Student: The target is a lipid/polyisoprenoid-binding YceI-like domain-containing protein.

Target sequence: MPEPAATTPLPAVQAGAWVLDPARTRVRLQHKTMWGMVTVKGGFTSVDGEGEVLPDGSASGTLTIDAASVDTGHAKRDAHLRSADFFDTDRHAALVFTAHRATPDPRGAVEIAGELTVRGTTRPLAFTATAPGATADGVTLTAELSVDPADFGLTWNKLGMMKGQTAITVEAHFIRGRA

Starting minibinder: MSVKERLRRILRSLPNVKPEKLSFIDSNGDEFTVYKFQPEDSDDDDGSIFLVEVIDPDGKTYYYLFYADQGIDSEID

In silico complex, binder last:
Amino acid sequence: MPEPAATTPLPAVQAGAWVLDPARTRVRLQHKTMWGMVTVKGGFTSVDGEGEVLPDGSASGTLTIDAASVDTGHAKRDAHLRSADFFDTDRHAALVFTAHRATPDPRGAVEIAGELTVRGTTRPLAFTATAPGATADGVTLTAELSVDPADFGLTWNKLGMMKGQTAITVEAHFIRGRA
Amino acid sequence: MSVKERLRRILRSLPNVKPEKLSFIDSNGDEFTVYKFQPEDSDDDDGSIFLVEVIDPDGKTYYYLFYADQGIDSEID
Repeated sequence: MPEPAATTPLPAVQAGAWVLDPARTRVRLQHKTMWGMVTVKGGFTSVDGEGEVLPDGSASGTLTIDAASVDTGHAKRDAHLRSADFFDTDRHAALVFTAHRATPDPRGAVEIAGELTVRGTTRPLAFTATAPGATADGVTLTAELSVDPADFGLTWNKLGMMKGQTAITVEAHFIRGRA
Repeated sequence: MSVKERLRRILRSLPNVKPEKLSFIDSNGDEFTVYKFQPEDSDDDDGSIFLVEVIDPDGKTYYYLFYADQGIDSEID
């Protein structure tokens, strides 16, 4: 019988406001195309965010990504990703994840539950993160997760070449904010 | 210009390498043959060129050319 999860504050992470450090934050994505013969790898170069840690060690927050900052290393592919076939960045400038609850557990994992908005569609999203190297002045949350682009209306799939999920790797570095 | 001649012109512009090949039939009954041409001096998938042959259930053949680093495609028939 599994024991109920308990909230255990990360030892160095104090209650209060925390702000994302964009320079030490990475959001990367990976998706197979060409019937699995190519893996497109990329990321977003413009991200921002903030969070609040409660006295019990649980937290909430928001990560905001400039959708137009998508960078796969190839200008024509990036332009296509910004178009109405994909992110439609002229009409939907941001990808937004809102964490309603982030709960550290006794094993050092952080259970995160929230909502992701892409291309104007909001879906629940929950995943497990870790917080390696947390200190009083900085914490990095890392997570690996997958999403189905079709859940957000990203259904471009010429000749069926792009089936499957998008793998997402997040390394989000937060620094202590001021009250 | 014939389909064969158009394919020959395209093939002359591709890297002189043996392509990696994948074949399957999709849920619509279309038969796919995908040829991946990777430049001789590149291990980078993003430099690859794809020639795709699709045979529909009526036997009509379509050719598409895709570049791995682009979302642009073309049809050759």

Tutor: Every structure and every effect on binding here comes from a prediction, not a measurement.

Student: The first step puts glutamate in place of Arg9 and phenylalanine in place of Gly71 in the binder. Arg9 has no steady target contact, while Gly71, on strand 5, grazes the target's His80 and Trp156. True or false: predicted binding weakens.

Tutor: False, it strengthens, and both replacements are kept. Glu9 makes no steady contact, but Phe71 rests against the target's Thr33, Val40, Arg77, His80, Leu81, Phe86 and Trp156. The ring probably fills space that glycine left empty, though its effect isn't separated from Glu9's.

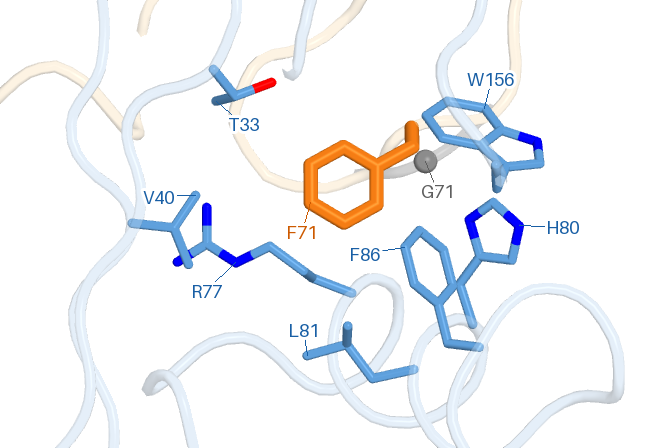
Phenylalanine in place of binder Gly71 near target Arg77, His80, Phe86 and Trp156, with the old residue gray, the new orange and the target's blue. These views use one predicted model apiece and draw its polar contacts as dashes; only those that persist from model to model count as bonds in the text.

Student: Next come tyrosine in place of Phe37, which has no steady target contact, and glycine in place of Ala68, whose backbone hydrogen-bonds to target Arg77. Do they impair binding?

Tutor: Yes, severely in the prediction, so neither is kept. No reliable bound arrangement emerges, leaving no contacts to explain why.

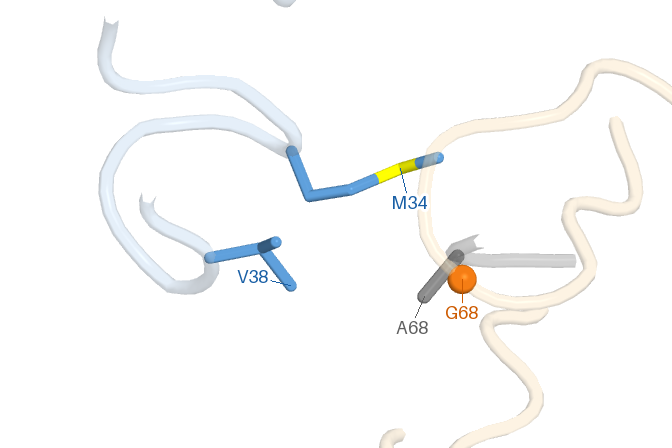
Glycine in place of binder Ala68, overlaid on the earlier pose beside target Met34 and Val38.

Student: Take arginine in place of Lys36 and tryptophan in place of Phe50. Lys36 lies against target Met37 and hydrogen-bonds to its backbone; Phe50 meets target Met34, Met37 and Val38. True or false: compared with the best design so far, binding changes very little.

Tutor: False; modelled binding deteriorates, and the pair is dropped. Both side chains keep their neighbours, but the backbone hydrogen bond goes, the binder shifts, and its Asp46 loses a hydrogen bond to target His74 and a salt bridge to target Arg77. The added bulk may unsettle the fit.

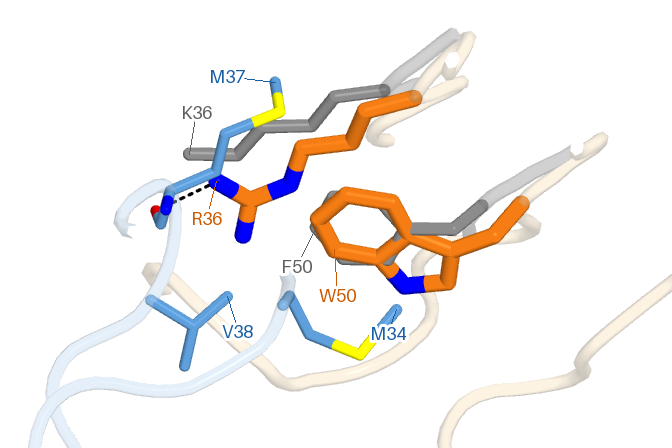
Tryptophan in place of binder Phe50 and arginine in place of Lys36, with target Met34, Met37 and Val38.

Student: Now try aspartate in place of that same Phe50, with leucine in place of Ile72, which brushes target His80. True or false: binding weakens.

Tutor: True, it is predicted to be far weaker, with no dependable pose, and both are discarded. A charge probably suits those greasy methionine and valine neighbours poorly, although Leu72 could contribute.

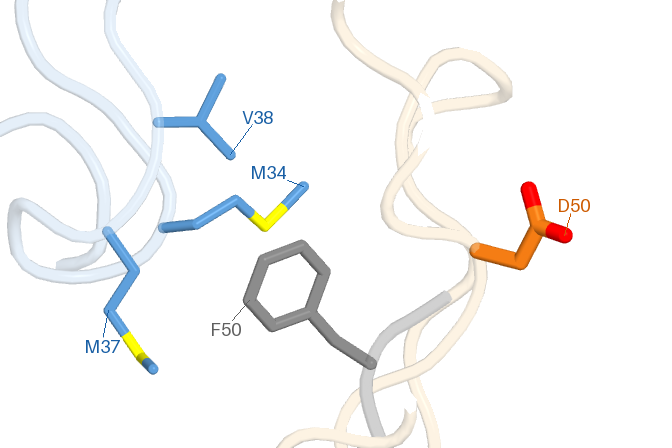
Aspartate in place of binder Phe50, overlaid on the earlier pose beside target Met34, Met37 and Val38.

Student: What about serine in place of Lys36, the partner of target Met37, and glutamine in place of Asp73, which forms a salt bridge with target Lys158? Is binding impaired?

Tutor: Yes, predicted binding falls, so neither stays. Ser36 still touches Met37 but lacks the hydrogen bond, presumably being too short, and neutral Gln73 only skims Lys158. Either loss could matter.

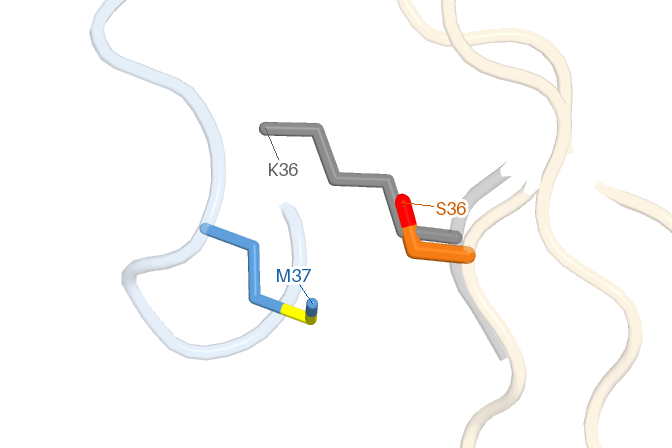
Serine in place of binder Lys36, beside target Met37.

Student: Consider valine in place of Phe71, with its broad contact around target Trp156, and asparagine in place of Asp73, the partner of target Lys158. True or false: this makes a weaker binder.

Tutor: True, by prediction, and both are set aside. Val71 retains target Arg77, His80, Phe86 and Trp156 but misses Thr33, Val40 and Leu81, while Asn73 loses the salt bridge. Reduced packing and lost charge are both plausible causes.

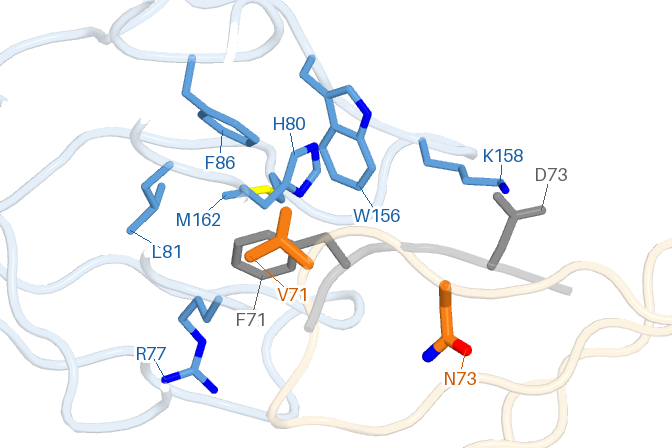
Valine in place of binder Phe71 and asparagine in place of Asp73, with target Arg77, His80, Phe86, Trp156 and Lys158.

Student: This step has arginine in place of Lys21, which lacks steady target contact, and again glycine in place of Ala68, the backbone partner of target Arg77. Does it impair binding?

Tutor: No, computed binding improves, and this becomes the best design so far. Arg21 makes no steady contact, and Gly68 gives up the hydrogen bond, just grazing target Met34. However, binder Asp69 now meets target Thr33 and Met34 and forms a salt bridge with Arg77. Glycine's flexibility may let the loop resettle. Since it fared badly alongside binder Tyr37, the accompanying replacement seems to matter.

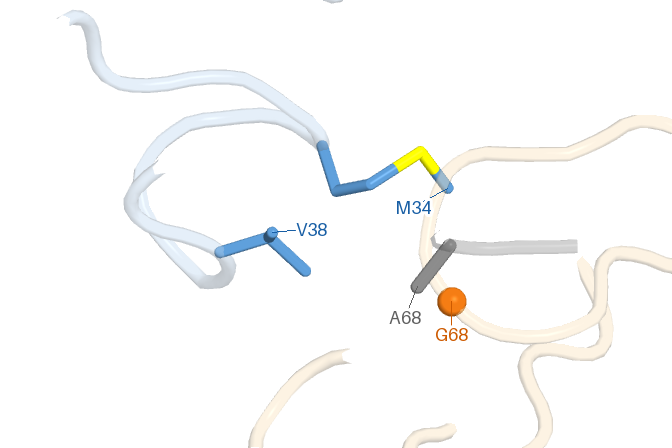
Glycine in place of binder Ala68, near target Met34 and Val38.

Student: Next are glutamine in place of Glu20, which brushes target Met37, and asparagine in place of Phe32, which lies against target Trp35 and Leu159. True or false: binding changes very little.

Tutor: False; predicted binding deteriorates sharply, and neither is kept. Neither new residue holds a steady contact, binder Val34 leaves target Trp35, and binder Lys36 leaves Met37. Losing the aromatic ring probably loosens strand 2, which carries Phe32, Val34 and Lys36.

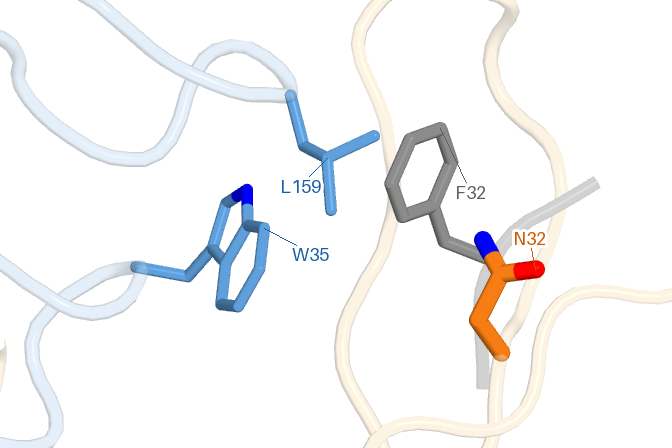
Asparagine in place of binder Phe32, with target Trp35 and Leu159.

Student: Try tryptophan in place of both Lys36, still bonded to target Met37, and Phe71, which in the best design so far now rests on target Lys158 instead of its earlier patch. True or false: binding weakens.

Tutor: True, greatly in the prediction, so both are rejected. Trp71 stays on Lys158. Trp36 touches target Met37 and Val38 without the hydrogen bond, and binder Phe50 loses Met37. The large ring at 36 may crowd its neighbour.

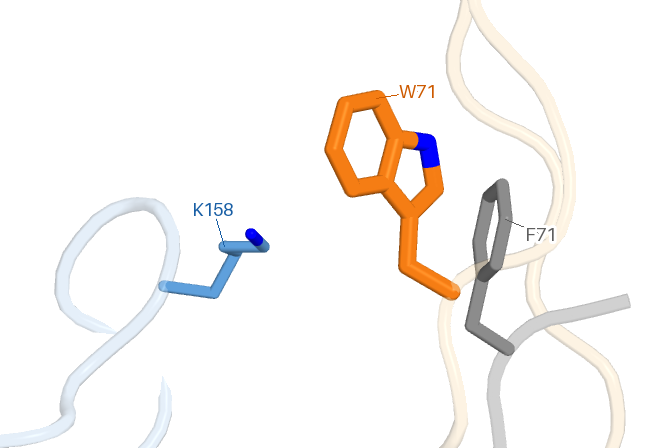
Tryptophan in place of binder Phe71, beside target Lys158.

Student: Glutamine in place of Glu20, at the fringe of target Met37, returns with lysine in place of Glu31, which has no steady contact. True or false: binding weakens.

Tutor: False; modelled binding barely shifts, and the pair isn't adopted. Their contacts are unchanged. This suggests that the earlier loss with Gln20 came mainly from replacing binder Phe32.

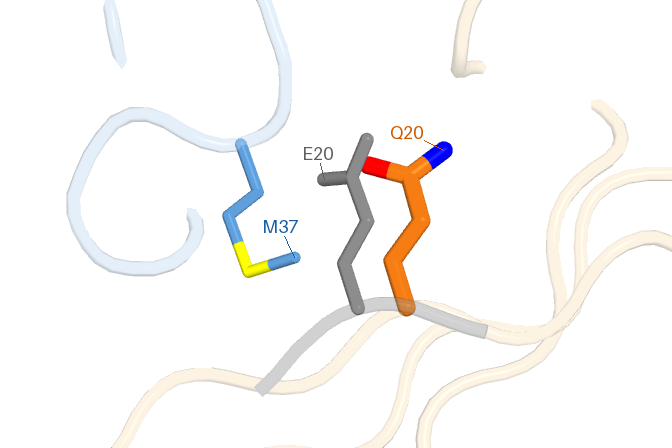
Glutamine in place of binder Glu20, beside target Met37.

Student: Now take tryptophan in place of Asp45 and valine in place of Gly68. Asp45 touches target Val38 and hydrogen-bonds to the backbone of Thr39; Gly68 skims target Met34. Is binding impaired?

Tutor: Yes, predicted binding drops steeply, and neither survives. Trp45 keeps Val38 but loses the hydrogen bond, and Val68 has no steady contact. The binder shifts, its Asp46 loses the bridge to target Arg77, and its Asp69 leaves target Thr33 and Met34. These loops may have little room for bulk.

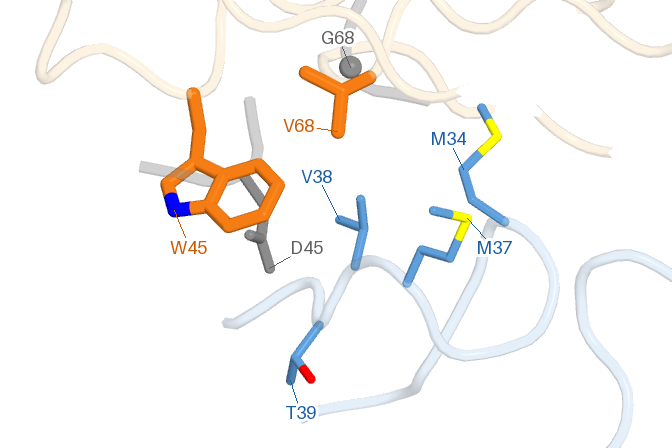
Tryptophan in place of binder Asp45 and valine in place of Gly68, with target Met34, Met37, Val38 and Thr39.

Student: How about leucine in place of both Phe32, on target Trp35 and Leu159, and Gly68, near target Met34? True or false: binding changes very little.

Tutor: False; computed binding is far worse, so both are dropped. Leu32 retains only Trp35. Leu68 contacts target Met34 and Val38 and makes a backbone hydrogen bond to Arg77, but binder Asp69 loses its packing and salt bridge. The new contacts apparently don't repay those lost.

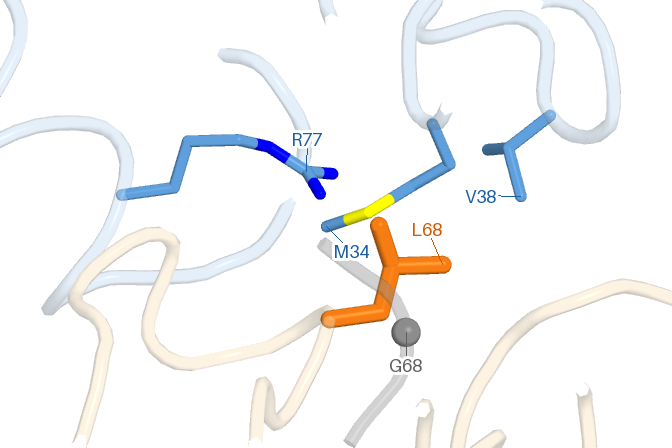
Leucine in place of binder Gly68, with target Met34, Val38 and Arg77.

Student: Next come valine in place of Phe32, that partner of target Trp35 and Leu159, and glutamine in place of Asp69, which engages target Thr33, Met34 and Arg77. True or false: binding weakens.

Tutor: True, it is expected to be much weaker, and neither is kept. There is no trustworthy pose to inspect, but removing both an aromatic surface and a charge facing arginine plausibly weakens two anchors at once.

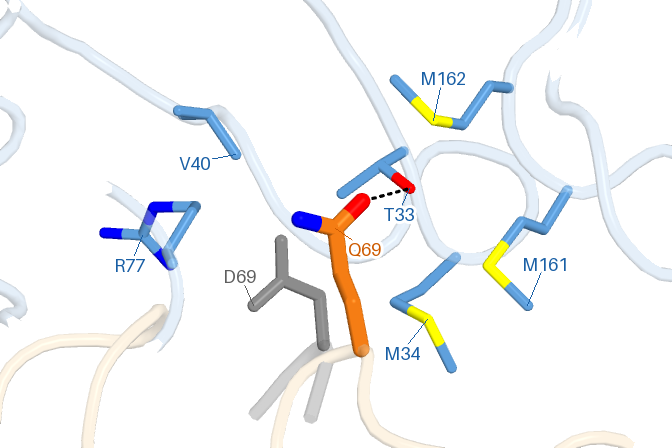
Glutamine in place of binder Asp69, with target Thr33, Met34 and Arg77.

Student: Consider tyrosine in place of Gly68, lightly touching target Met34, and alanine in place of Ser74, which has no steady contact. Do they impair binding?

Tutor: Yes, predicted binding declines, and both are left behind. Ala74 gains no steady contact. Tyr68 reaches target Val38, His74 and Arg77, hydrogen-bonding to the arginine through its backbone. Yet the binder shifts, its Asp46 loses the Arg77 bridge, and its Asp69 leaves target Thr33 and Met34. Again, bulk at 68 seems to displace Asp69.

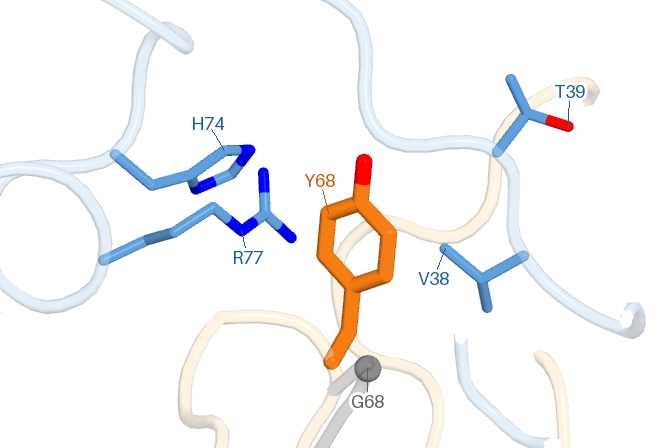
Tyrosine in place of binder Gly68, with target Val38, Thr39, His74 and Arg77.

Student: This step puts isoleucine in place of Val17 and glutamine in place of Tyr67, neither in steady contact with the target. True or false: binding changes very little.

Tutor: False; modelled binding improves, and both are carried forward. Neither new residue contacts the target steadily. Binder Phe66 regains target Leu159, while binder Gln70 leaves target Arg77. An indirect adjustment is possible, but the contacts don't clearly explain the gain.

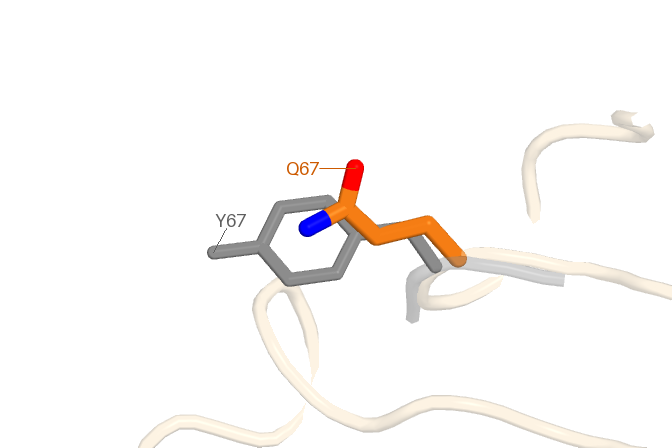
Glutamine in place of binder Tyr67, with no target residue near enough to draw.

Student: Now try valine in place of Asp45, which touches target Val38, and lysine in place of Asp46, which meets target His74 and pairs with Arg77. True or false: binding weakens.

Tutor: True, drastically in the prediction, and both are discarded. No reliable pose appears. Lysine may repel the arginine that aspartate attracted, though Val45 could share the blame.

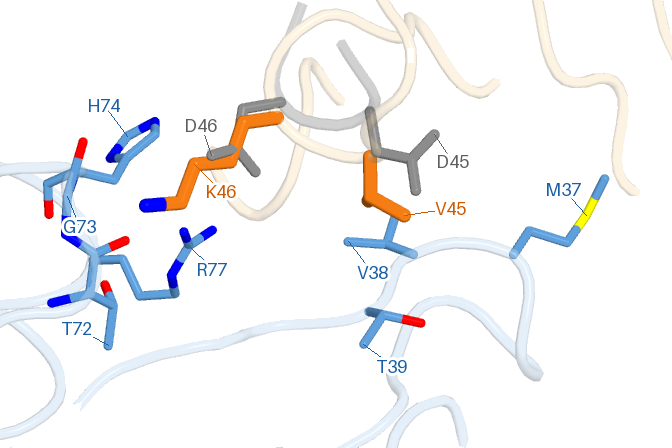
Lysine in place of binder Asp46 and valine in place of Asp45, overlaid on the earlier pose near target Val38, His74 and Arg77.

Student: Take phenylalanine in place of Lys36, bonded to target Met37, and tyrosine in place of Phe66, which sits among target Met34, Lys158, Leu159 and Met161. Is binding impaired?

Tutor: Yes, predicted binding is heavily impaired, with no dependable pose, so neither stays. Phenylalanine cannot supply lysine's hydrogen bond, and tyrosine's hydroxyl may be costly to bury in largely nonpolar surroundings. Their effects can't be separated.

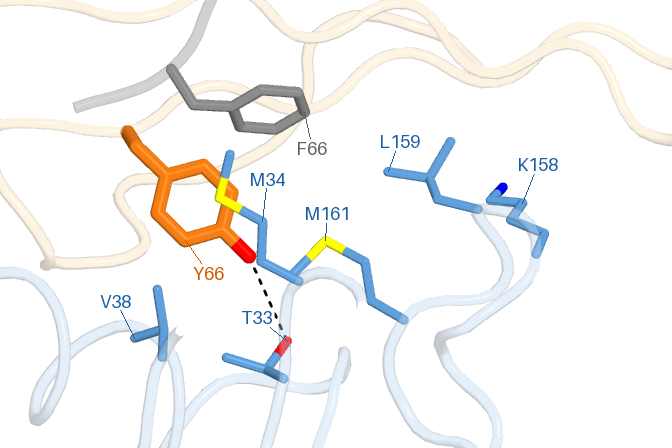
Tyrosine in place of binder Phe66, with target Met34, Lys158, Leu159 and Met161.

Student: Which design comes out best overall?

Tutor: The one carrying Glu9, Ile17, Arg21, Gln67, Gly68 and Phe71. It is predicted to bind far better than the start, with a confidently modelled interface.

Its sequence: MSVKERLREILRSLPNIKPERLSFIDSNGDEFTVYKFQPEDSDDDDGSIFLVEVIDPDGKTYYYLFQGDQFIDSEID

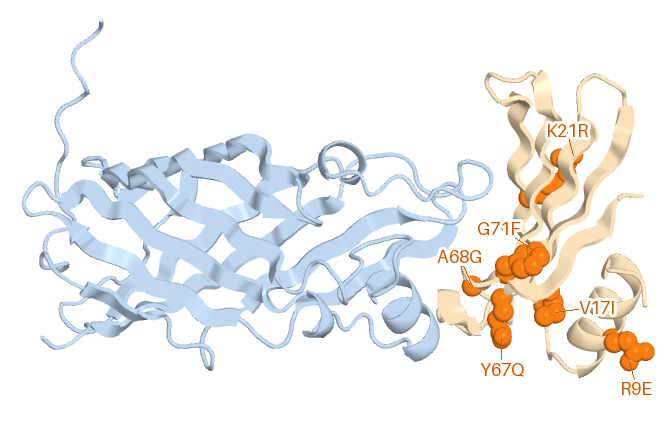
The whole final complex, with the target pale blue, the binder pale orange and side chains that differ from the start as orange spheres.

Student: So what does this target want from a binder?

Tutor: The predictions favor a hydrophobic sheet face with polar anchors nearby. Binder Phe24, Phe32, Val34 and Val52 gather around target Trp35. Binder Leu22 and Phe50 cover target Met37, with Phe50 also reaching Met34 and Val38, while binder Phe32, Tyr64 and Phe66 meet target Leu159.

Among the variants tried, they favor phenylalanine at binder positions 32, 50, 66 and 71, although Phe71 ends up against target Lys158, away from its first patch. They also favor lysine at 36 to reach the backbone of target Met37, aspartates at 46 and 69 to pair with target Arg77, and glycine at 68, apparently to leave room for Asp69.

They disfavor shrinking Phe32, adding charge at 50, losing the hydrogen bond at 36, removing the acids facing Arg77 and crowding the loops. Because the replacements came in pairs, each single-position preference remains an inference.